Engineer: The target is 5-formyltetrahydrofolate cyclo-ligase from Lachnospiraceae: MRRDRAALTPEVRQTWSNTIFKKVISHPLYRHAGEIYCYVSFGEEVSTGGLISYSLKMGKKVAVPKIIVNNGTKMKMEFYYIDSMEELQEGYYGIMEPPAKIKACGKDVLVIMPGVAFDIQCNRIGYGKGFYDSYLSVHPDYRRIALAYGMQCLKSIPAGGHDIRPEIIITEEENYIC

The starting antibody Fv, with heavy (HC) and light (LC) chains each numbered sequentially: VH: QVQLQESGPGLVKPSETLSLTCTVSGGSISSGNAFWGWIRQPPGKGLEWIGSIYYSGRANYNPSLKSRVTISVDTSKNQFSLKMNSMTAADTAVYYCARSTPAGISGYGGRDIIGFDYWGQGTLVTVSS VL: QSALTQPPSVSGAPGQRVAISCTGSSANIGEDVPVHWYQQLPRTAPKLLIYGDNNRPSGVPDRFSGSQSGTSASLVITGLQPEDEADYFCQSYDVIQYRHVFGTGTKVTVL

This is the structural model for those sequences.
């Protein structure tokens, strides 16, 4: 999976990410949300810079994730509000992170999740430590959209994954209602 | 198959600047799927990370070396480079370029970070008059 | 800054089990920070041997395994072979200083 995404050129990745962006901003979950909590894309991920910038321009509150180190190497993901992409700083493993100014905790929240691999039943392989699963487990009222490229869809993913499921997976091709 | 090859002078005089280039083949820096790093090893000693660069030109550095190190990238040549100012005898080492491919980094999946999976052969840099 | 601490050397006969410890601090070895291991044969570049505590890249024999507990990690070689004679380095990430940190290295000698 990671190798296949890594084979995409920046140009193709940008084109497909633009298609996904247009689908997201047209979706009722996005249009009804007052607050957008969105990952800051890196590497092979669906690009989110445009979505973040557009959401800010449209007057939505936007928050992005930061890793909080509490006790030794024990870590937790939190979202912090930003006013612009220019506020981001290098943080955990070189990921661009917000300054820890205002922790986000809103009511009409849509969370934009990164995806790795999924199947048509929206089973998915999550990223390592389950930071999104842990975060969302204490925010059951937050709405959830996952972004992925169509090539990340597999025929089946083994049962027994207990990751929090998105409500919809949006790709440059099909959308997958969960 | 990704391959990395260091090039540059093997001898540098004290107080001068080291300049090394890493040429990448079998893969593309501009794909945006990796960090491209420099790591050194003094003879008979351990490894020290110098810094890494993303294809966008965004670099991060070992704090102990940051004041005298610059890493740059030229995606059109599929190369990235190291400059290290004010060389001393303590900087004599084998210098490696290497690739790190973190998966799930925006999802903060530390277990999916692979470390440095491809290395160049290394080039010995001696600092001597 | 501190390197991760490893024993300078370990040895074993062919077929035996050896273990290499890697001791860090609360800033660089722990629950959410993976430890990687590299094998370095004489006069060659390091080669990734174990990543993410206990994952083997393609081509690495299953006699190599890793584990992590507290602020320490361990590389275990079972069924020791003559070709395993090399230097072994652990590596992690310091979450306070935002830098990659390597261990001091362990020479494995096959008797």
């Amino acid at each position: 999976m990671r190798r296949d995404r890594a084979a995409l050129t920046p140009e193709v990745r940008q084109t497909w990410s633009n298609t996904i962006f247009k689908k997201v901003i047209s979706h009722p979950l996005y249009r009804h949300a007052g607050e957008i909590y969105c990952y800051v894309s890196f590497g092979e991920e669906v690009s989110t810079g445009g979505l973040i910038s557009y959401s800010l321009k449209m007057g939505k509150k936007v928050a992005v994730p930061k890793i909080i180190v509490n006790n030794g190497t024990k870590m937790k993901m939190e979202f912090y509000y930003i006013d612009s992409m220019e506020e981001l700083q290098e943080g955990y493993y070189g990921i661009m992170e917000p300054p820890a100014k205002i922790k986000a905790c809103g009511k009409d929240v849509l969370v934009i999740m990164p995806g790795v691999a999924f199947d048509i039943q929206c089973n998915r392989i999550g990223y390592g430590k389950g930071f999104y699963d842990s975060y969302l487990s204490v925010h059951p009222d937050y709405r959830r959209i996952a972004l992925a490229y169509g090539m990340q869809c597999l025929k089946s993913i083994p049962a027994g994954g207990h990751d929090i499921r998105p409500e919809i997976i949006i790709t440059e091709e099909e959308n997958y209602i969960c | 198959q990704v391959q990395l090859q260091e090039s540059g002078p093997g001898l540098v005089k004290p107080s001068e600047t080291l300049s090394l280039t890493c040429t990448v083949s079998g893969g593309s820096i501009s794909s945006g799927n990796a960090f491209w790093g420099w790591i050194r090893q003094p003879p008979g000693k351990g490894l020290e990370w110098i810094g890494s660069i993303y294809y966008s030109g965004r670099a991060n550095y070992n704090p102990s070396l940051k004041s005298r190190v610059t890493i740059s990238v030229d995606t059109s040549k599929n190369q990235f480079s190291l400059k290290m100012n004010s060389m001393t005898a303590a900087d004599t080492a084998v210098y490696y370029c290497a690739r790190s491919t973190p998966a799930g980094i925006s999802g903060y999946g530390g277990r999916d970070i692979i470390g440095f999976d491809y290395w160049g052969q290394g080039t010995l840099v001696t600092v001597s008059s | 800054q501190s390197a991760l601490t490893q024993p300078p050397s370990v040895s074993g006969a062919p077929g035996q089990r050896v273990a290499i410890s890697c001791t860090g601090s609360s800033a660089n070895i722990g629950e959410d920070v993976p430890v990687h291991w590299y094998q370095q044969l004489p006069r060659t570049a390091p080669k990734l041997l174990i990543y993410g505590d206990n994952n083997r890249p393609s081509g690495v024999p299953d006699r190599f395994s890793g584990s992590q507990s507290g602020t320490s990690a361990s590389l275990v070689i079972t069924g020791l072979q003559p070709e395993d004679e090399a230097d072994y380095f652990c590596q992690s990430y310091d979450v306070i200083q935002y830098r990659h940190v390597f261990g001091t290295g362990t020479k494995v000698t096959v008797l």

Analyst: The structures and effects here are all computed by a structural model, so they are plausible but unmeasured.

Engineer: Is HC G32D/I105N predicted to retain less affinity than the starting design?

Analyst: Yes, less is predicted. In CDR-H3, HC Ile105 lies against target Phe42, Tyr93 and Ile95, whereas polar Asn moves to Glu45 and Pro114. Leaving that hydrophobic patch probably hurts, though HC Asp32 also brings an acid near target Glu44.

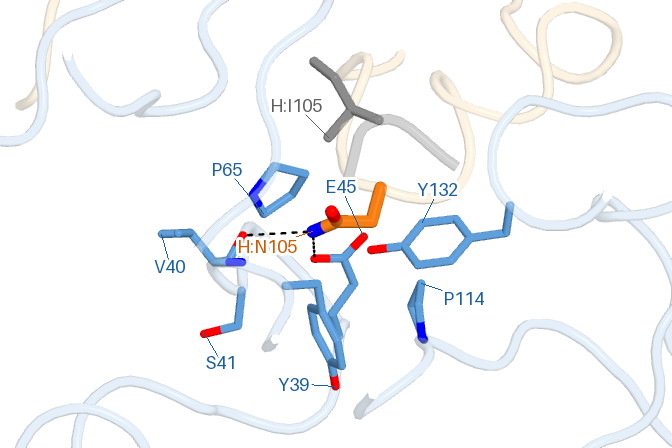
HC I105N near target Glu45 and Pro114, with the old side chain gray, the new orange and target residues blue. Each close-up shows one of several predicted models, with close polar atoms joined by dashes; the text counts only contacts that most of the models share.

Engineer: Claim: HC S106G/R111G with LC D32F binds about as well as the starting design. True or false?

Analyst: False; it is predicted to bind better, and becomes the best design so far. In CDR-L1, LC Asp32 touched target Met75 and Lys129, while Phe spreads across Ile67, Met75, Lys76, Met77 and Phe131, a largely nonpolar surface suited to a ring. HC Gly111 removes a positive charge near target Lys129, and HC Gly106 holds Glu45 through its backbone. Any of these could contribute.

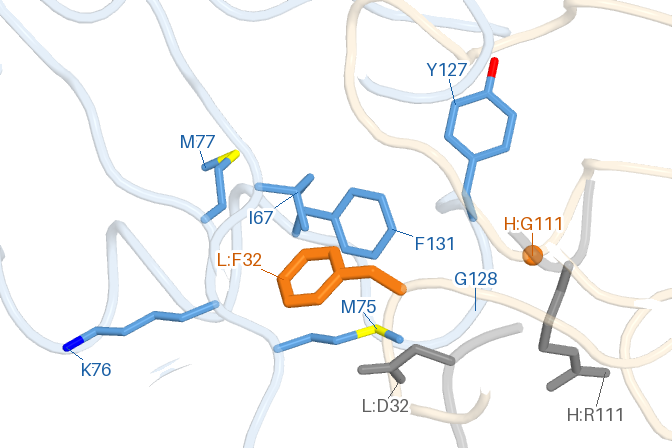
LC D32F and HC R111G with target Met75, Met77, Tyr127 and Phe131.

Engineer: I'm thinking about HC R58Y/P102M. Worth it?

Analyst: Probably, yes. A gain is predicted, so both edits carry forward. In CDR-H2, HC Tyr58 keeps arginine's hydrogen bond to the target Gly94 backbone and sets a ring against Phe42 and Gly94. HC Pro102 touched target Phe42, while Met reaches Tyr93. Both plausibly suit these aromatic neighbours.

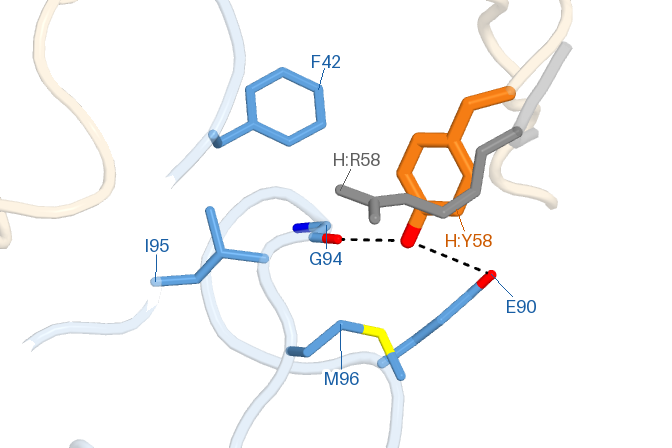
HC R58Y beside target Phe42 and Gly94.

Engineer: Characterise the effect of HC G32F/I105R with LC F32I.

Analyst: Very unfavourable: predicted binding falls sharply, and the model cannot place the antibody reliably. HC Arg105 puts a charge where a hydrophobic contact was, and LC Ile32 removes the ring from target Phe131. Without a dependable structure, these are only suspects.

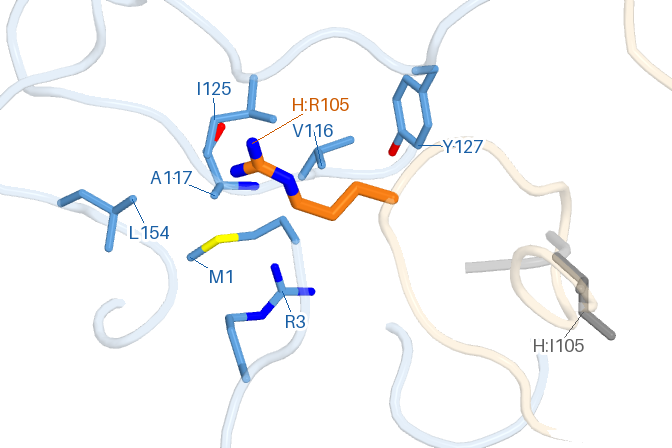
HC I105R laid onto the earlier design's pose, with target Val116 and Tyr127.

Engineer: Any binding benefit from HC Y108G with LC Y93A?

Analyst: None; it's predicted to be a major liability. HC Tyr108 fills a pocket including target Pro65, Ile67, Met77, Tyr92 and Phe131, and hydrogen-bonds to Glu97. Glycine makes only a backbone bond to Met96. In CDR-L3, LC Ala93 loses tyrosine's hold on target Gly91 through Tyr93. The antibody shifts, presumably because two anchors are gone.

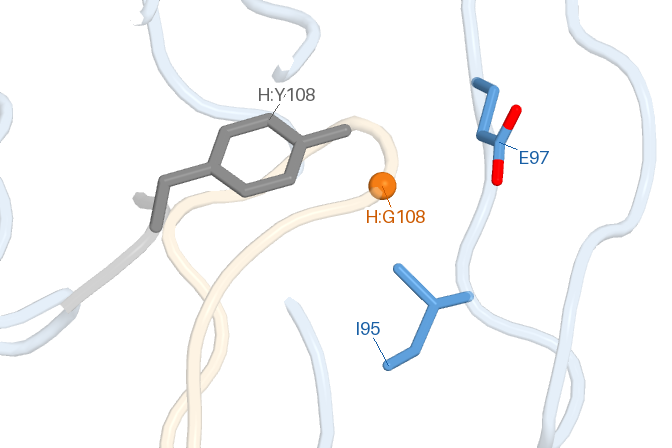
HC Y108G near target Ile95 and Glu97, with the old binder laid onto the new pose.

Engineer: Would HC Y58R/G104F/G106S retain less affinity than the best design so far?

Analyst: Yes, it is expected to retain less. HC Arg58 forms a salt bridge with target Glu90, HC Ser106 adds hydrogen bonds to Val40 and Glu45, and HC Phe104 reaches Arg2, Arg5 and Glu44. Those additions may not repay losing the HC Tyr58 ring or putting Phe among charges.

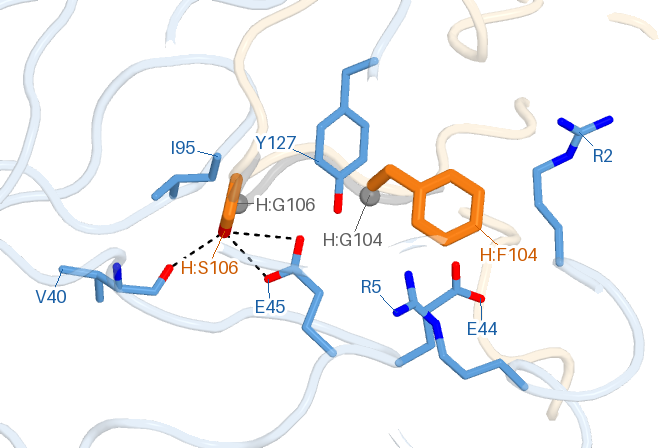
HC G106S/G104F with target Arg2, Arg5, Val40 and Glu45.

Engineer: Claim: HC Y55I/G111D with LC Y93G leaves binding about equal. True?

Analyst: False; predicted binding is far worse, with no trustworthy arrangement of the complex. HC Ile55 cannot make tyrosine's hydrogen bond to target Arg13, and LC Gly93 has no ring to lay against target Tyr92 and Tyr93. Either loss, or the added charge of HC Asp111, could matter.

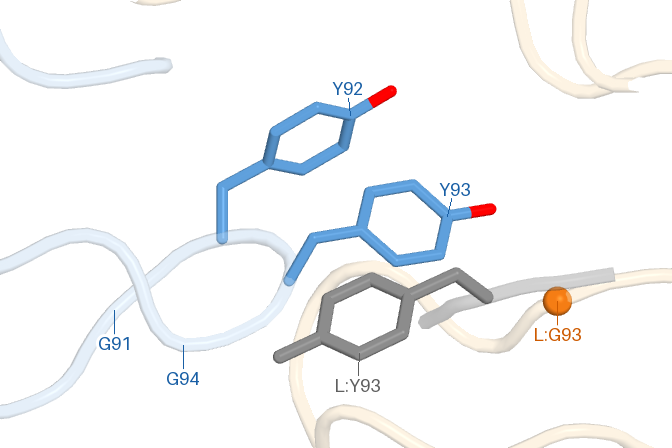
LC Y93G beside target Gly91, Tyr92 and Tyr93.

Engineer: Is LC P34T/Y93H/V95D worth making?

Analyst: Probably not; a steep fall is predicted, and the antibody's position is again uncertain. LC Val95 sits against target Ile67, Met75 and Tyr92, an unlikely home for Asp. LC Tyr93 has now been replaced in three much weaker candidates, though never alone.

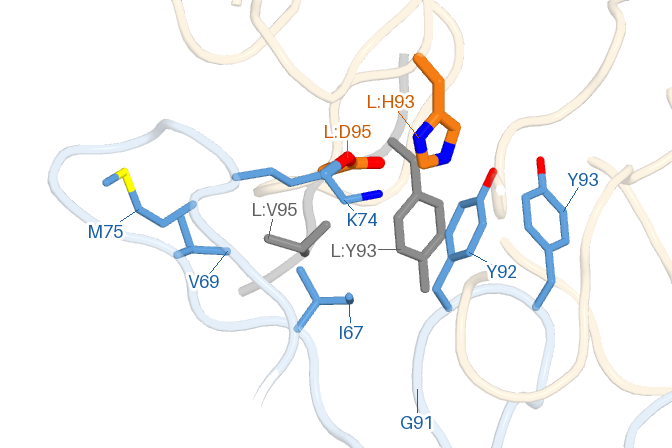
LC Y93H/V95D with target Ile67, Met75, Tyr92 and Tyr93.

Engineer: How would you characterise HC D112L with LC A27G/G30A?

Analyst: Unfavourable: modelled binding suffers. HC Asp112 only grazed target Arg2, and Leu finds no lasting partner. LC Ala30 gains contact with target Met75, while LC Val95 loses Ile67. These small changes offer no clear explanation.

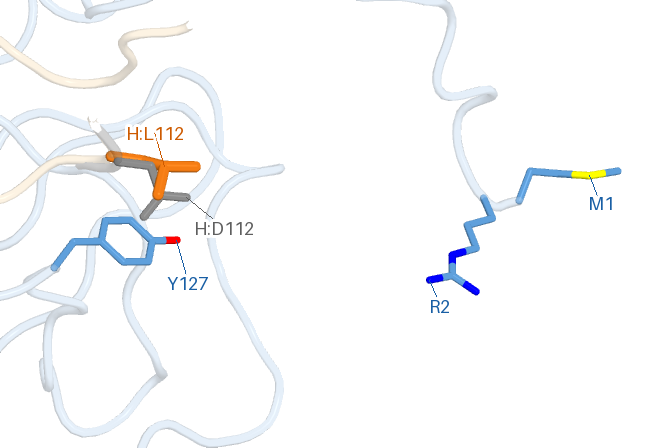
HC D112L near target Arg2 and Tyr127.

Engineer: Does binding benefit from HC G32Q/M102Y/G110W?

Analyst: No, a large loss is predicted. HC Gln32 hydrogen-bonds to target Arg13, but HC Tyr55 loses that partner. HC Tyr102 only brushes target Tyr93, where Met fitted closely, and HC Trp110 hardly engages. Replacing two glycines may strain the loops.

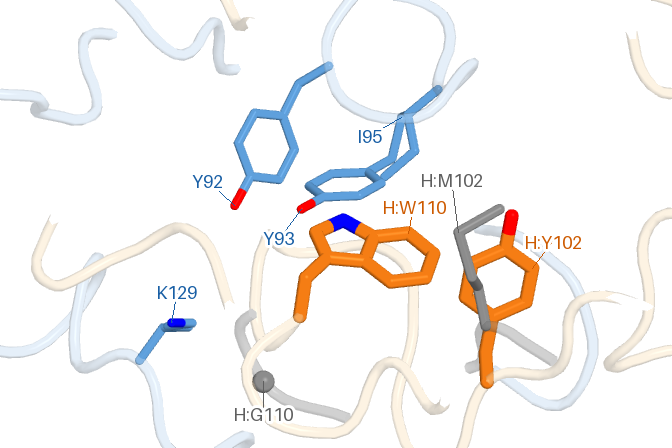
HC G110W/M102Y near target Tyr93 and Lys129, with the old binder laid onto the new pose.

Engineer: Does HC S31P/Y54F/G106Y retain less affinity than the best design so far?

Analyst: Yes, by prediction. HC Pro31 gains target Ala6, and HC Phe54 keeps tyrosine's contacts. HC Tyr106 gives up the backbone bond to target Glu45 and takes Phe42 and Ile95 from HC Ile105, so it seems to compete with its neighbour.

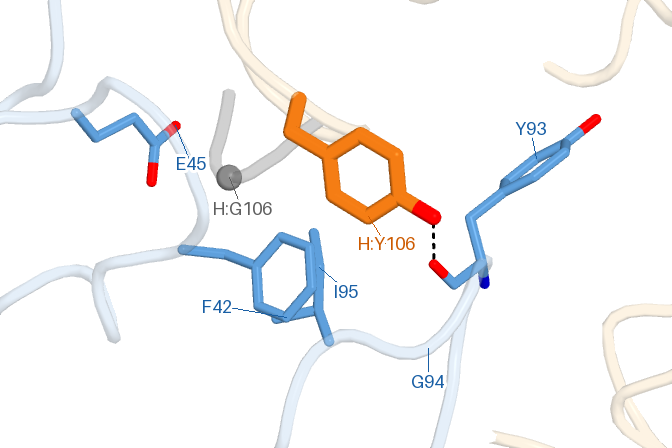
HC G106Y near target Phe42 and Ile95, with the old binder laid onto the new pose.

Engineer: True or false: LC F32V/V95W binds about as well as the best design so far?

Analyst: False; it is predicted to bind far worse, and no reliable complex emerges. LC Val32 may be too short to reach target Phe131, and LC Trp95 too bulky for valine's place against Ile67, Met75 and Tyr92.

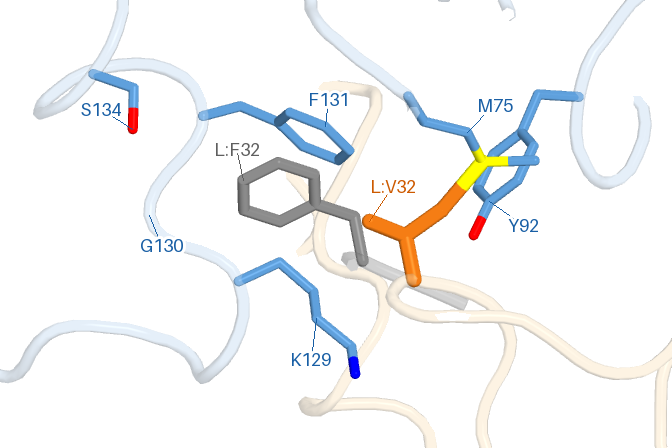
LC F32V with target Met75, Tyr92 and Phe131.

Engineer: I'm considering HC G111N with LC G30S/I96V. Worthwhile?

Analyst: Probably not; binding is predicted to fall. HC Asn111 finds no stable contact, and LC Val96 keeps isoleucine's contact with target Val69. LC Ser30 meets target Met75 while LC Val95 loses Ile67. The same trade accompanied LC Ala30, suggesting glycine fits better there.

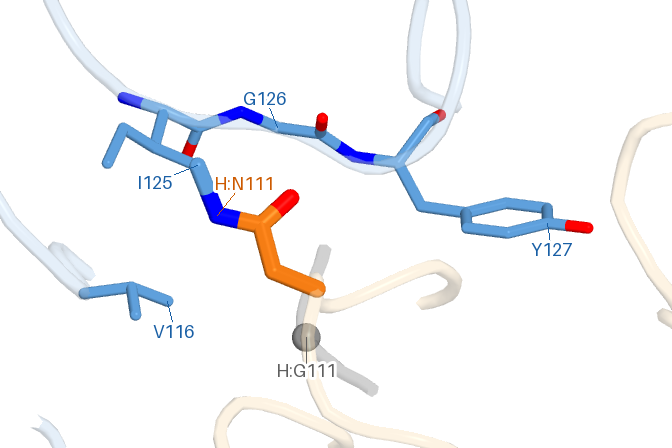
HC G111N near target Val116 and Tyr127.

Engineer: What is the effect of HC S31I/A103D/I105L?

Analyst: Favourable: predicted binding improves, making this the best design so far. HC Leu105 lets go of target Phe42 but keeps Tyr93 and Ile95. HC Ile31 only skims target Ala6, yet HC Gly32 and Asn33 now engage it, and HC Tyr55 reaches Pro10. Better seating on that helix may outweigh placing HC Asp103 near the like-charged target Glu44.

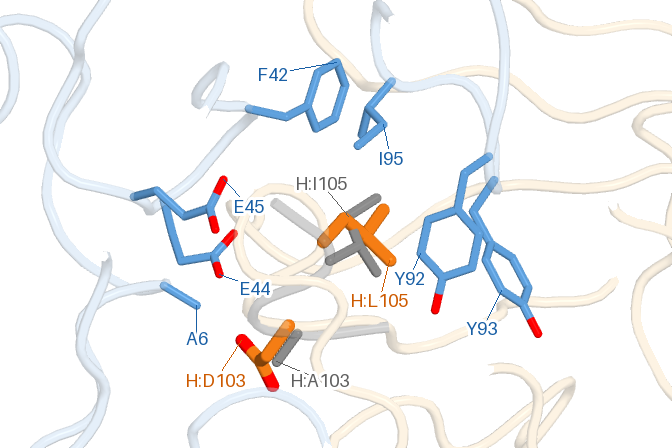
HC I105L/A103D with target Glu44, Tyr93 and Ile95.

Engineer: Any benefit from HC D103E/G106Y?

Analyst: None; it's a predicted liability, although HC Glu103 forms a salt bridge with target Arg2. HC Tyr106 again claims target Phe42 and Ile95, HC Leu105 loses Ile95, and HC Tyr108 loses its bond to Pro65. Crowding is the likely problem.

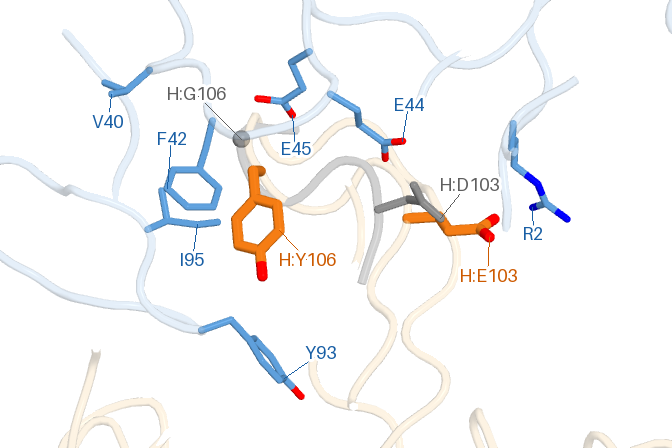
HC G106Y/D103E with target Arg2, Phe42 and Ile95.

Engineer: Would HC G111W with LC P34E retain less affinity than the best design so far?

Analyst: Yes, less is expected. HC Trp111 reaches target Arg2, Val116 and Tyr127, and LC Glu34 pairs with Lys129, where the old residues contributed little. LC Val33 loses target Tyr93 and HC Tyr55 loses Pro10, but the contacts don't fully explain the drop.

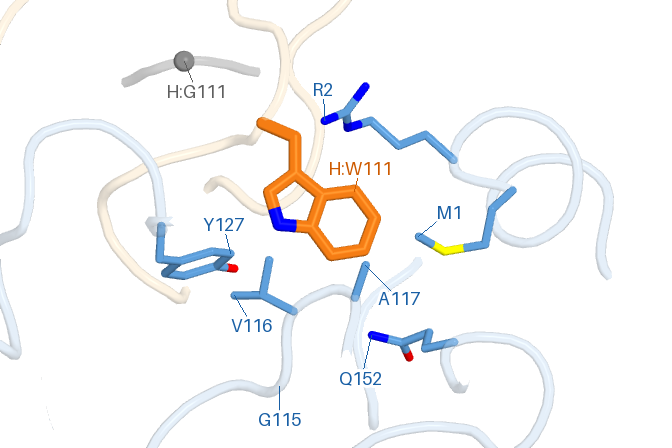
HC G111W near target Arg2, Val116 and Tyr127, with the old binder laid onto the new pose.

Engineer: Claim: LC S26K/N28L leaves binding about unchanged. True or false?

Analyst: False; predicted binding is far worse. LC Lys26 loses serine's hydrogen bond to the target Gly72 backbone, and LC Leu28 drifts from Met75, which Asn only grazed. LC Phe32 also loses target Ile67 and Lys76, suggesting a disturbed CDR-L1.

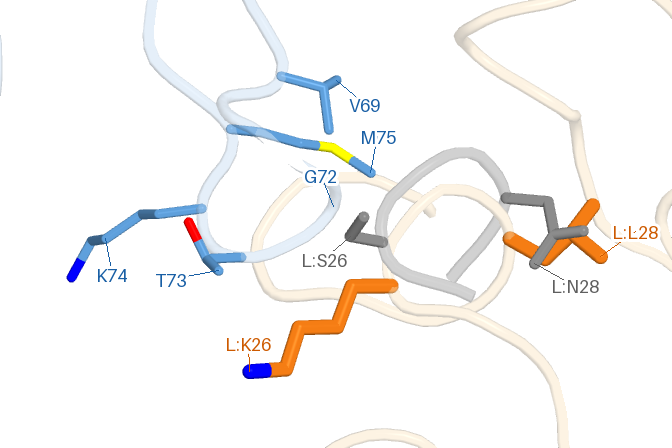
LC S26K/N28L with target Gly72, Thr73 and Met75.

Engineer: Which design comes out best overall?

Analyst: The one carrying HC S31I/R58Y/P102M/A103D/I105L/S106G/R111G and LC D32F, predicted to bind far better than the start, with a confidently modelled interface: VH: QVQLQESGPGLVKPSETLSLTCTVSGGSISIGNAFWGWIRQPPGKGLEWIGSIYYSGYANYNPSLKSRVTISVDTSKNQFSLKMNSMTAADTAVYYCARSTMDGLGGYGGGDIIGFDYWGQGTLVTVSS VL: QSALTQPPSVSGAPGQRVAISCTGSSANIGEFVPVHWYQQLPRTAPKLLIYGDNNRPSGVPDRFSGSQSGTSASLVITGLQPEDEADYFCQSYDVIQYRHVFGTGTKVTVL

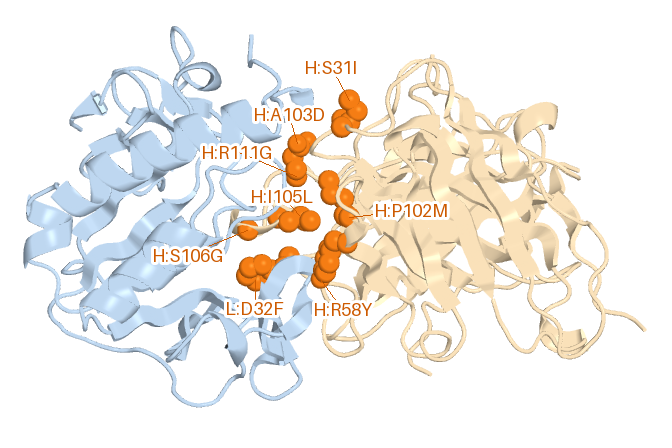
The final complex, with the target pale blue, the binder pale orange and side chains differing from the start as orange spheres.

Engineer: What does this target want from a binder?

Analyst: The predictions favour aromatic anchors: HC Tyr108 in the pocket by target Pro65, LC Phe32 against Met77 and Phe131, LC Tyr93 on Tyr92 and Tyr93, and HC Tyr58 on Phe42. Aliphatic HC Met102, HC Leu105 and LC Val95 fill in around them, while HC Tyr55 and LC Ser26 supply hydrogen bonds at the edges.

They favour keeping glycine at HC 32, 106 and 111 and LC 30, and avoiding polar residues at HC 105, bulk or charge at LC 95, and removal of the anchoring rings. Added salt bridges did not guarantee a predicted gain. Every candidate combined edits, so each position's role remains an inference.